The target is a bacterial DUF86 domain-containing protein, or possibly one domain of it. The binder is a nanobody, and both chains are numbered sequentially rather than by an antibody scheme.

Target sequence: MVPLGIDREKIALQLERLEEYLKELEDIKERFKKGEEDKALLPAVERLLQITTEECLNIGSHLIAGLGLKRADTYKEVFVRLKDAGIISGKLGTVMEEFASFRNRLVHLYYEVSRKEIISKLEETGFLREFAQQILAYLEKNQT

Starting nanobody: EVQLVESGGGLVQAGGSLRLSCVASGITDDLYFMAWYRQPPGNERDWVATIWGDDTDYADSVKGRFTVSRDNAKNTLYLQMNSLEPEDTATYYCWDYINQIWGQGTLVTVSS

This is the structural model for those sequences.
Amino acid sequence: MVPLGIDREKIALQLERLEEYLKELEDIKERFKKGEEDKALLPAVERLLQITTEECLNIGSHLIAGLGLKRADTYKEVFVRLKDAGIISGKLGTVMEEFASFRNRLVHLYYEVSRKEIISKLEETGFLREFAQQILAYLEKNQT
Amino acid sequence: EVQLVESGGGLVQAGGSLRLSCVASGITDDLYFMAWYRQPPGNERDWVATIWGDDTDYADSVKGRFTVSRDNAKNTLYLQMNSLEPEDTATYYCWDYINQIWGQGTLVTVSS
């Protein structure tokens, strides 16, 4: 298939936005580790988990379109396409699918998401940083 | 129905060691996100250490001297306290972030 191309300026802005969200998540993780939990922090965590995952989805969708990969019909399929194309590792792809599923539950099935699940997912956000790193590595290797 | 019970406190000389235990009952979260706090006599309750999944963190005043750990087979959280100082004298409490409950506390007295 002939690739459609990647908008370099757009992908750079998306990665910059993702970096901003990752820094906020990492700061909140440190605050939780040091016992700084209150009612205001948990809603902020929920929002950050959602928008950070959405930015990963936006980046993935951009690459799918720009490289002419098979269209993803669900959020989980975005990461399946990236994994199958070798853009991200298989292990990371599986974790990112779990983040997509979690994001869908936050948005559509809010009453099913427990405090324990939110805290557990917050602990796992290092994988979202790994996603950003693997995307950057791919773009550097495949400069156009 | 969920309960945390601390033990292992006592009187110890400065430079000594103690291991505190926090036994959990009725908890189904495998002690995933737990902390130790302490309350010195006549003072506020201070954060000491946290265990969150596989990650640990410590207050600056106890780093290198205290170690938090868990044994899920025994539903027990531990705090190993080495090189104890008189300033470590306090009632020590465990805290479960998930269930938002405190234990009853165990008193540690460090004499000079």
């Amino acid at each position: 298939m002939v690739p459609l191309g990647i908008d370099r300026e757009k992908i750079a802005l998306q990665l910059e936005r993702l970096e901003e969200y990752l820094k906020e998540l990492e700061d909140i993780k440190e605050r939780f580790k040091k016992g700084e939990e209150d009612k205001a922090l948990l809603p902020a965590v929920e929002r950050l988990l959602q928008i950070t995952t959405e930015e990963c989805l936006n980046i993935g969708s951009h690459l799918i379109a720009g490289l002419g990969l098979k269209r993803a019909d669900t959020y989980k399929e975005v990461f399946v396409r990236l994994k199958d194309a070798g853009i991200i590792s298989g292990k990371l792809g599986t974790v990112m699918e779990e983040f997509a599923s979690f994001r869908n539950r936050l948005v559509h099935l809010y009453y099913e998401v427990s405090r324990k699940e939110i805290i557990s997912k917050l602990e796992e956000t290092g994988f979202l940083r790994e996603f950003a790193q693997q995307i950057l590595a791919y773009l550097e290797k495949n400069q156009t | 129905e969920v309960q945390l019970v601390e033990s292992g406190g006592g009187l110890v000389q400065a430079g000594g060691s103690l291991r505190l235990s926090c036994v959990a009952s009725g908890i189904t979260d495998d002690l995933y996100f737990m902390a130790w706090y302490r309350q010195p006599p006549g003072n506020e309750r201070d954060w000491v250490a946290t265990i969150w999944g596989d990650d640990t963190d410590y207050a600056d005043s106890v780093k290198g001297r205290f170690t938090v750990s868990r044994d899920n087979a025994k539903n027990t959280l531990y705090l190993q306290m080495n090189s104890l100082e008189p300033e470590d004298t306090a009632t020590y409490y465990c805290w479960d972030y998930i269930n938002q409950i405190w234990g009853q506390g165990t008193l540690v007295t460090v004499s000079s």

The site spans two helical stretches of the target, Lys29 to Lys34 and Arg115 to Glu123, plus the loop running on from Gly35. Charged side chains surround hydrophobic Phe32, Ile119 and Leu122. The nanobody starts with Trp52 and Phe33 against these greasy residues and its CDR3 beside Gly35 and Arg115.

Every structure and every change in binding here is computed, not measured. Each trial is compared with the reference, the best design so far, beginning with the starting nanobody.

Q: What is the predicted impact of p.Tyr97Phe + p.Gln100Glu on binding strength?

A: Predicted strength is essentially unaffected. In CDR3, Phe97 still touches the target's Gly35 but lacks the hydroxyl to hydrogen-bond with its backbone. Glu100 adds a salt bridge to the target's Arg115, which glutamine only leaned against. Loss and gain may cancel, and the reference stays.

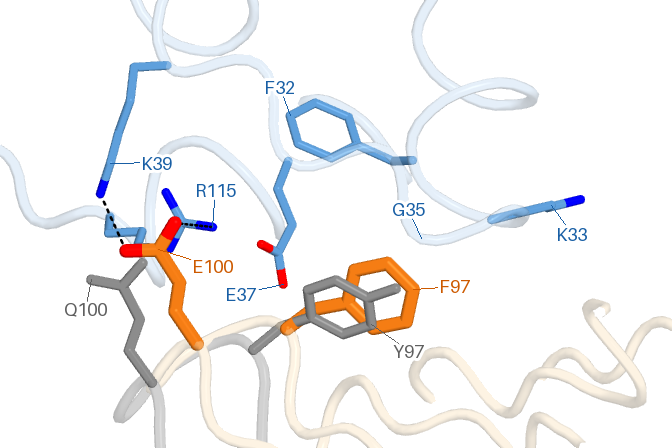
Here p.Tyr97Phe + p.Gln100Glu appears near target Gly35 and Arg115, with old side chains gray, new ones orange and target residues blue. Dashes in these pictures mark polar contacts in a single prediction; the text counts only contacts that most of the models share.

Q: How does p.Asp54Pro + p.Ile98Leu look for binding?

A: Poor; predicted binding deteriorates. Asp54 in CDR2 only grazes the target's Glu123, while Ile98 in CDR3 rests against target Lys116 and Ile119. Proline could strain its loop, or leucine's different branching could fit badly, but the variant cannot be placed reliably enough to tell.

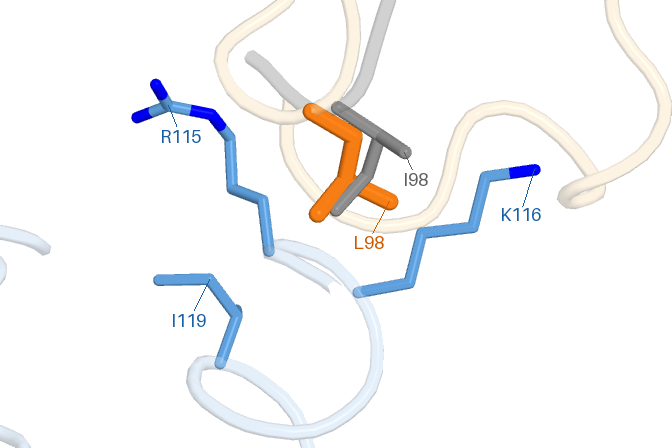
The p.Ile98Leu substitution is shown with target Arg115, Lys116 and Ile119.

Q: Compared with the reference, does p.Asp29Gln + p.Trp52Met + p.Ile98Asn improve binding?

A: No, predicted binding declines, and no dependable pose emerges. Trp52 in CDR2 spans the target's Lys29, Phe32, Lys33, Ile119, Leu122 and Glu123, a surface slender methionine would struggle to cover. Asn98 also puts a polar group where isoleucine met target Ile119, and CDR1's Asp29 gives up its charge beside target Lys116. Any of these could contribute.

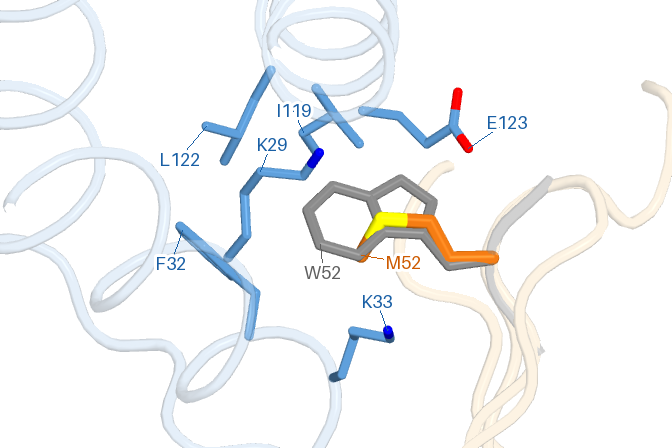
The p.Trp52Met substitution is overlaid on the reference pose beside target Phe32, Lys33, Ile119 and Leu122.

Q: Might p.Asp57Glu + p.Gln100Glu be expected to bind more poorly?

A: No; it should bind better, and it becomes the reference. Glu57 in CDR2 touches the target's Lys34 as well as Lys33, though it remains near like-charged Glu30. Glu100 forms salt bridges with target Lys39 and Arg115, while the binder's Tyr97 lets go of Gly35. Acids plausibly suit these basic neighbours, but Glu100 also featured in the neutral first trial, so it cannot simply take the credit.

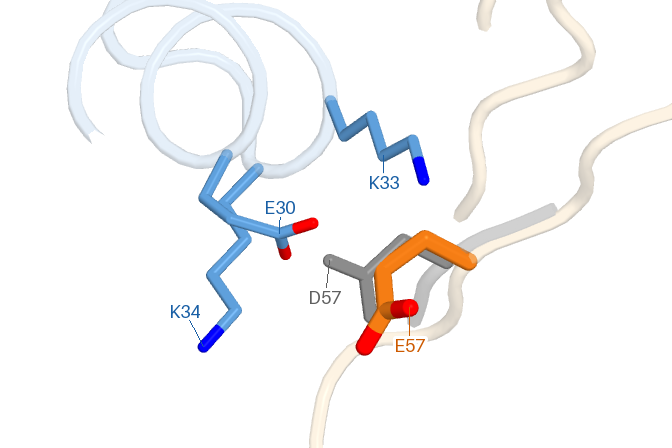
The p.Asp57Glu substitution is shown with target Glu30, Lys33 and Lys34.

Q: Is binding better after p.Thr50Val + p.Trp52Tyr, or not?

A: It is predicted to be much worse, with no trustworthy pose. Thr50 in CDR2 hydrogen-bonds to the backbone of the target's Lys33, which valine's similarly shaped side chain cannot do. Tyrosine keeps position 52 aromatic but offers less ring surface to target Phe32 and Ile119. Both changes look conservative, yet either may remove something important.

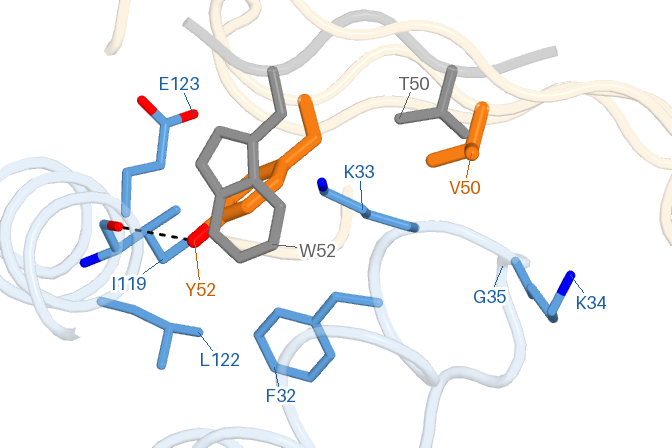
The p.Thr50Val + p.Trp52Tyr pair is shown with target Phe32, Lys33 and Ile119.

Q: What effect should p.Thr50Ala + p.Glu57Lys have on binding strength?

A: Predicted strength falls sharply. Alanine also lacks the hydroxyl that holds the backbone of the target's Lys33. Lys57 removes a like-charge pairing with target Glu30 but could create others with Lys33 and Lys34. Without a reliable pose, these explanations remain guesses.

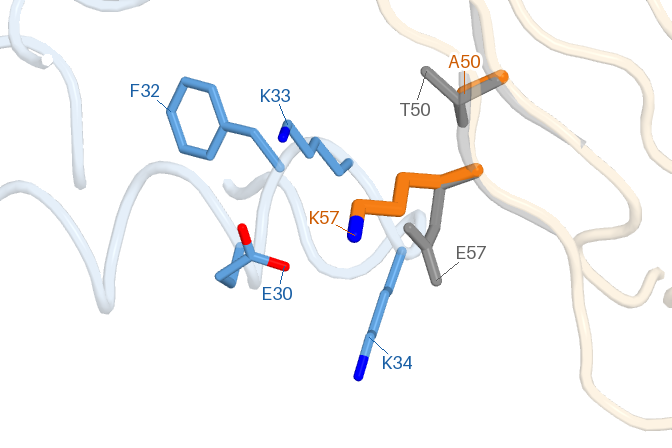
The p.Thr50Ala + p.Glu57Lys pair is overlaid on the reference pose near target Glu30, Lys33 and Lys34.

Q: What is the outlook for p.Tyr32Trp + p.Phe33Leu + p.Glu57Tyr?

A: Promising: predicted binding improves, and all three substitutions enter the reference. In CDR1, Trp32 keeps tyrosine's hydrogen bond to the target's Glu123 and lies against Lys116 and Glu123 instead of Ser120. Leu33 preserves the contacts with target Phe32 and Ile119. Tyr57 rests on target Lys33 without bringing an acid near Glu30.

Elsewhere, the binder's Trp52 gains a hydrogen bond to Glu123, while Glu100 loses its salt bridge to Lys39. Closer packing and less repulsion may explain the gain, though no substitution is isolated.

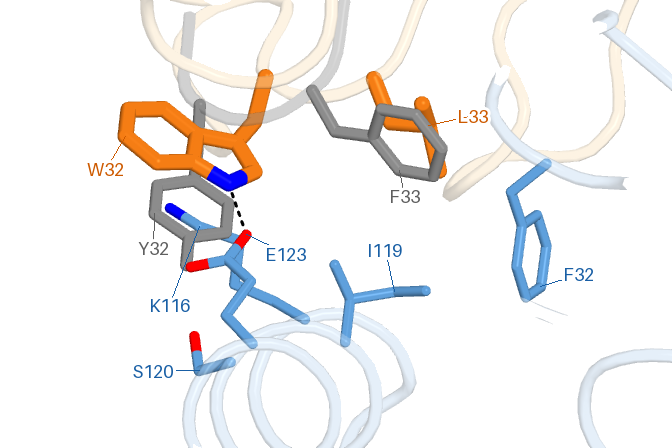
The p.Tyr32Trp + p.Phe33Leu pair is shown with target Phe32, Lys116, Ile119 and Glu123.

Q: Does p.Asp29Gln + p.Leu33Phe + p.Trp95Leu improve on the reference?

A: No, predicted binding drops steeply. Gln29 adds a hydrogen bond to the target's Lys116, and Phe33 touches the same residues as leucine. But Leu95 in CDR3 loses tryptophan's contact with target Glu37, and the binder's Trp32 and Trp52 both lose their hydrogen bonds to Glu123. Those losses appear to outweigh the new contacts.

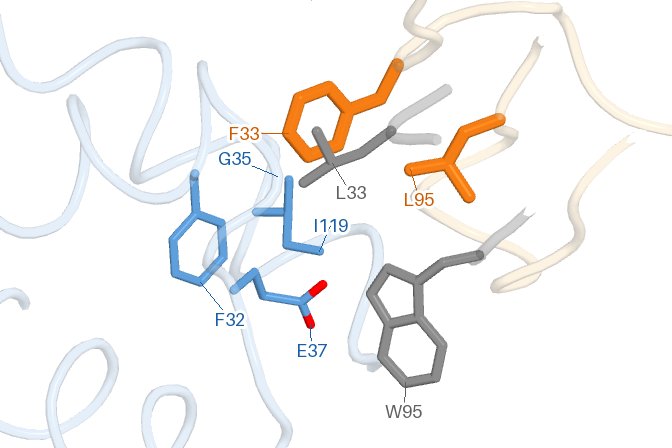
The p.Leu33Phe + p.Trp95Leu pair is shown with target Phe32, Glu37 and Ile119.

Q: Should we expect poorer binding from p.Ala35Tyr + p.Tyr57Leu + p.Tyr97Ile?

A: Yes, poorer binding is expected. Tyr35 in CDR1 reaches the backbone of the target's Phe32, where alanine made no lasting contact, and Leu57 touches target Lys33 and Lys34. However, Tyr97 in this reference lies along the target's Gly35, Glu36 and Glu37, hydrogen-bonding to the Glu36 backbone. Ile97 trades these for contacts with Asp38 and the Arg115 backbone, and Trp52 loses its bond to target Glu123. The exchange seems unfavorable.

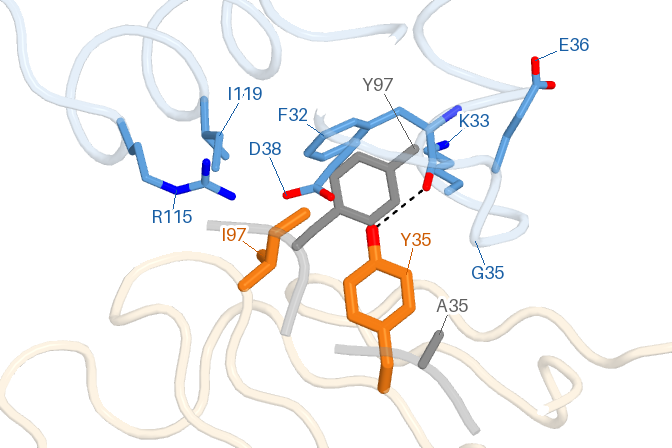
The p.Ala35Tyr + p.Tyr97Ile pair is shown with target Phe32, Gly35, Glu36 and Asp38.

Q: Is binding better or not after p.Trp52Phe + p.Ile98Val + p.Glu100Arg?

A: It is far worse in the prediction, and the pose is uncertain. Phe52 lacks the ring NH that lets tryptophan bond to the target's Glu123. Val98 offers less surface to target Arg115 and Lys116, and Arg100 brings positive charge toward target Lys39. Each is a plausible liability.

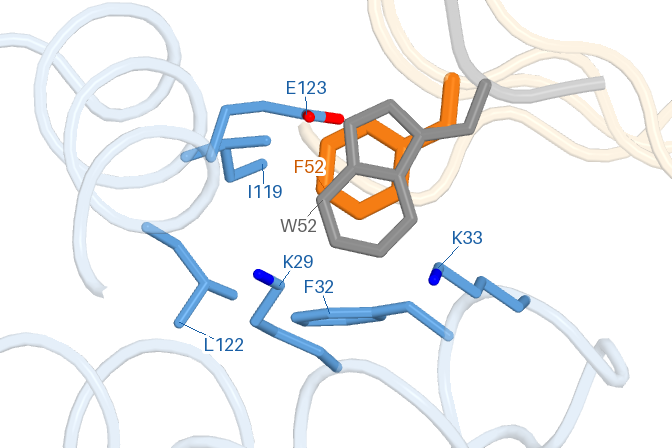
The p.Trp52Phe substitution is shown with target Phe32, Ile119, Leu122 and Glu123.

Q: How is binding strength predicted to respond to p.Leu33Thr + p.Tyr57Ser?

A: It is expected to decrease greatly. Leu33 covers the target's Phe32 and Ile119, while Tyr57 lies against target Lys33. Smaller, polar replacements probably leave these surfaces poorly covered, though there is no credible pose to check.

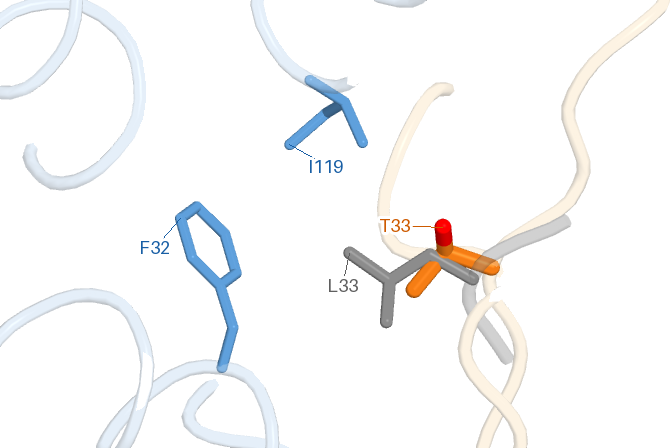
The p.Leu33Thr substitution is overlaid on the reference pose beside target Phe32 and Ile119.

Q: How do the prospects look for p.Trp32Ile + p.Ala35Asn + p.Trp52Lys?

A: Very poor; predicted binding deteriorates badly and the nanobody finds no convincing placement. Both tryptophans that hydrogen-bond to the target's Glu123 are gone, and Lys52 would bring a charge to a hydrophobic patch flanked by target Lys29 and Lys33. Ala35 has no lasting contact to lose, so asparagine's role is unclear.

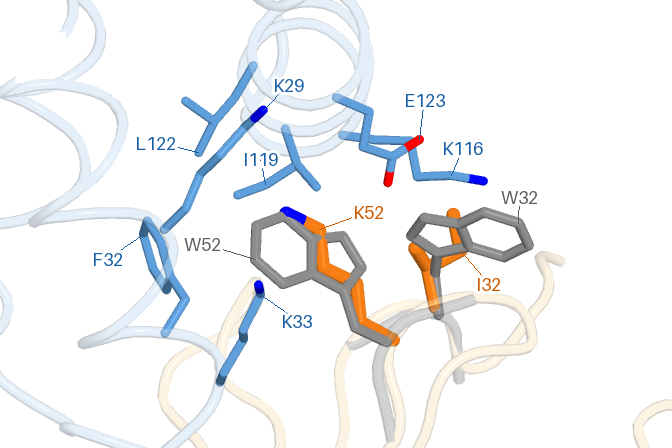
The p.Trp32Ile + p.Trp52Lys pair is overlaid on the reference pose near target Phe32, Lys116, Ile119 and Glu123.

Q: Set against the reference, is p.Tyr97Leu + p.Ile98Trp an improvement?

A: No, modelled binding declines. Trp98 reaches further than isoleucine, touching the target's Phe32, Leu42, Ile118 and Ile119. But Leu97 loses the hydrogen bond to target Glu36, the binder's Trp52 loses its bond to Glu123, and the binder's Asp55 sits near that same acid. Extra hydrophobic contact apparently fails to make up for this.

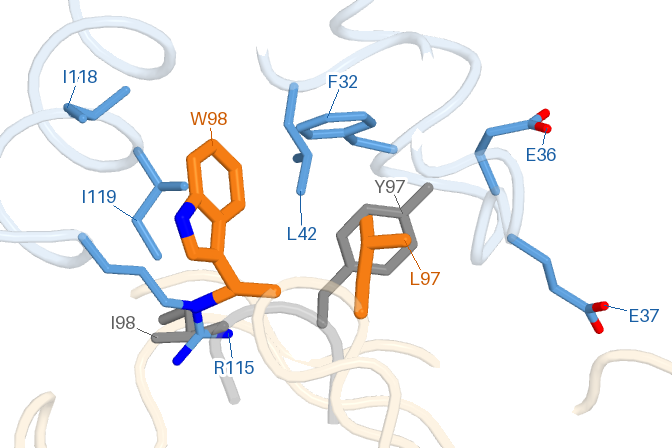
The p.Tyr97Leu + p.Ile98Trp pair is shown with target Phe32, Leu42, Ile118 and Ile119.

Q: Might p.Leu33Phe + p.Thr50Lys + p.Tyr57Phe weaken binding?

A: Yes, far poorer binding is expected, with no reliable pose. Lys50 puts a long, positive side chain where threonine meets the backbone of the target's Lys33. That seems the likeliest problem, since Phe33 is accommodated in earlier references and Phe57 retains a ring for Lys33, but the effects cannot be separated.

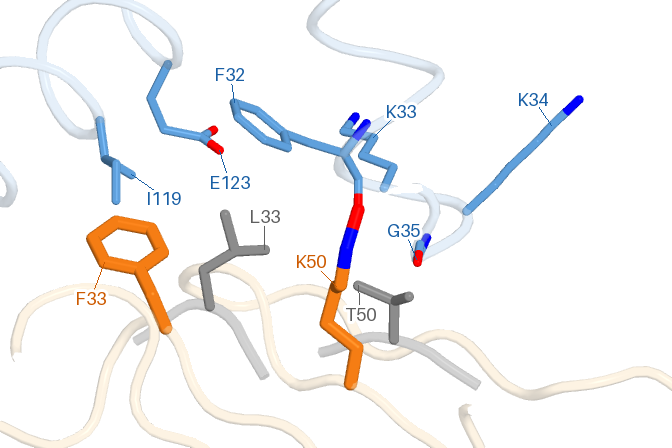
The p.Leu33Phe + p.Thr50Lys pair is shown with target Phe32, Lys33 and Ile119.

Q: After p.Tyr57Gln + p.Tyr97His, is binding better, or not?

A: It is predicted to be considerably worse. Gln57 keeps contact with the target's Lys33 and adds a hydrogen bond to Glu30. His97 touches target Phe32 and bonds through its backbone to Arg115, but leaves the Gly35 to Glu37 loop, and Trp52 again loses its bond to target Glu123. These losses may matter, though they do not clearly explain so large a drop.

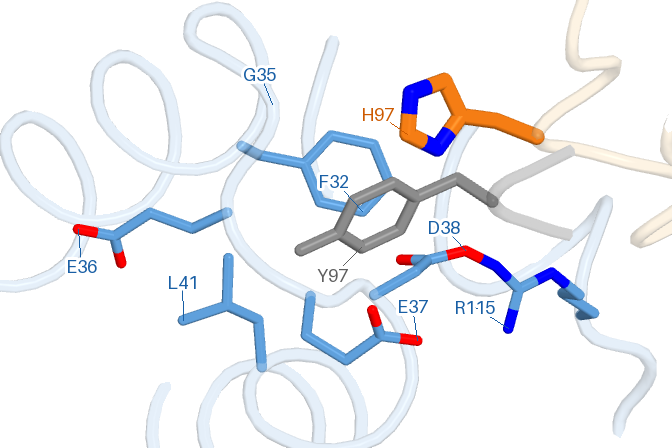
The p.Tyr97His substitution is shown with target Phe32, Gly35, Glu36, Glu37 and Arg115.

Q: What is the expected impact of p.Asp30Gly + p.Tyr97Gln on binding strength?

A: Predicted strength increases greatly, and this becomes the reference. Asp30 in CDR1 only brushes the target's Lys116, and glycine makes no lasting contact. Gln97 gives up target Glu36 and Glu37 but stays against Gly35 and hydrogen-bonds to the Phe32 backbone, while the bonds to Glu123 survive. The flexible amide may suit this backbone, or glycine may relax CDR1; contacts alone do not account for the size of the gain.

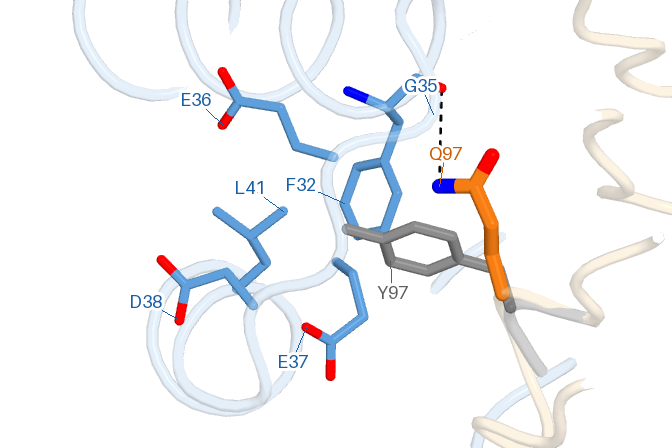
The p.Tyr97Gln substitution is shown with target Phe32, Gly35, Glu36 and Glu37.

This design is the best overall, with a confidently modelled interface and far better predicted binding than the start. It carries p.Asp30Gly + p.Tyr32Trp + p.Phe33Leu + p.Asp57Tyr + p.Tyr97Gln + p.Gln100Glu.

Final nanobody: EVQLVESGGGLVQAGGSLRLSCVASGITDGLWLMAWYRQPPGNERDWVATIWGDDTYYADSVKGRFTVSRDNAKNTLYLQMNSLEPEDTATYYCWDQINEIWGQGTLVTVSS

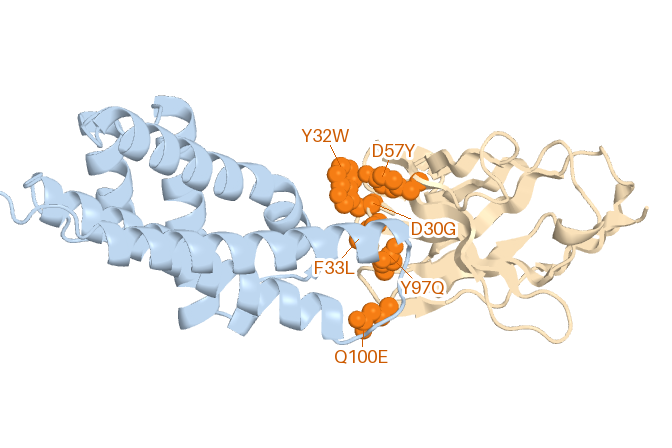
The whole final complex shows the target in pale blue, the binder in pale orange and side chains that differ from the start as orange spheres.

The predictions favor a binder that covers the target's Phe32, Ile119 and Leu122, with tryptophan at binder position 52 and hydrophobic support from Leu33 and Ile98. They also favor hydrogen bonds from Trp32 and Trp52 to target Glu123. Around that core, the preferred design holds the backbone from target Phe32 to Gly35 with polar groups, including Thr50 and Gln97. It sets Tyr57 against target Lys33, Trp95 against Glu37, and acidic Glu100 beside Lys39 and Arg115.

Since substitutions always come in combination, the cautions are inferences. The predictions argue against replacing Trp52 or Thr50, making positions 33 or 98 polar, adding positive charge near the target's lysines, and gaining new contacts at the expense of the bonds to Glu123.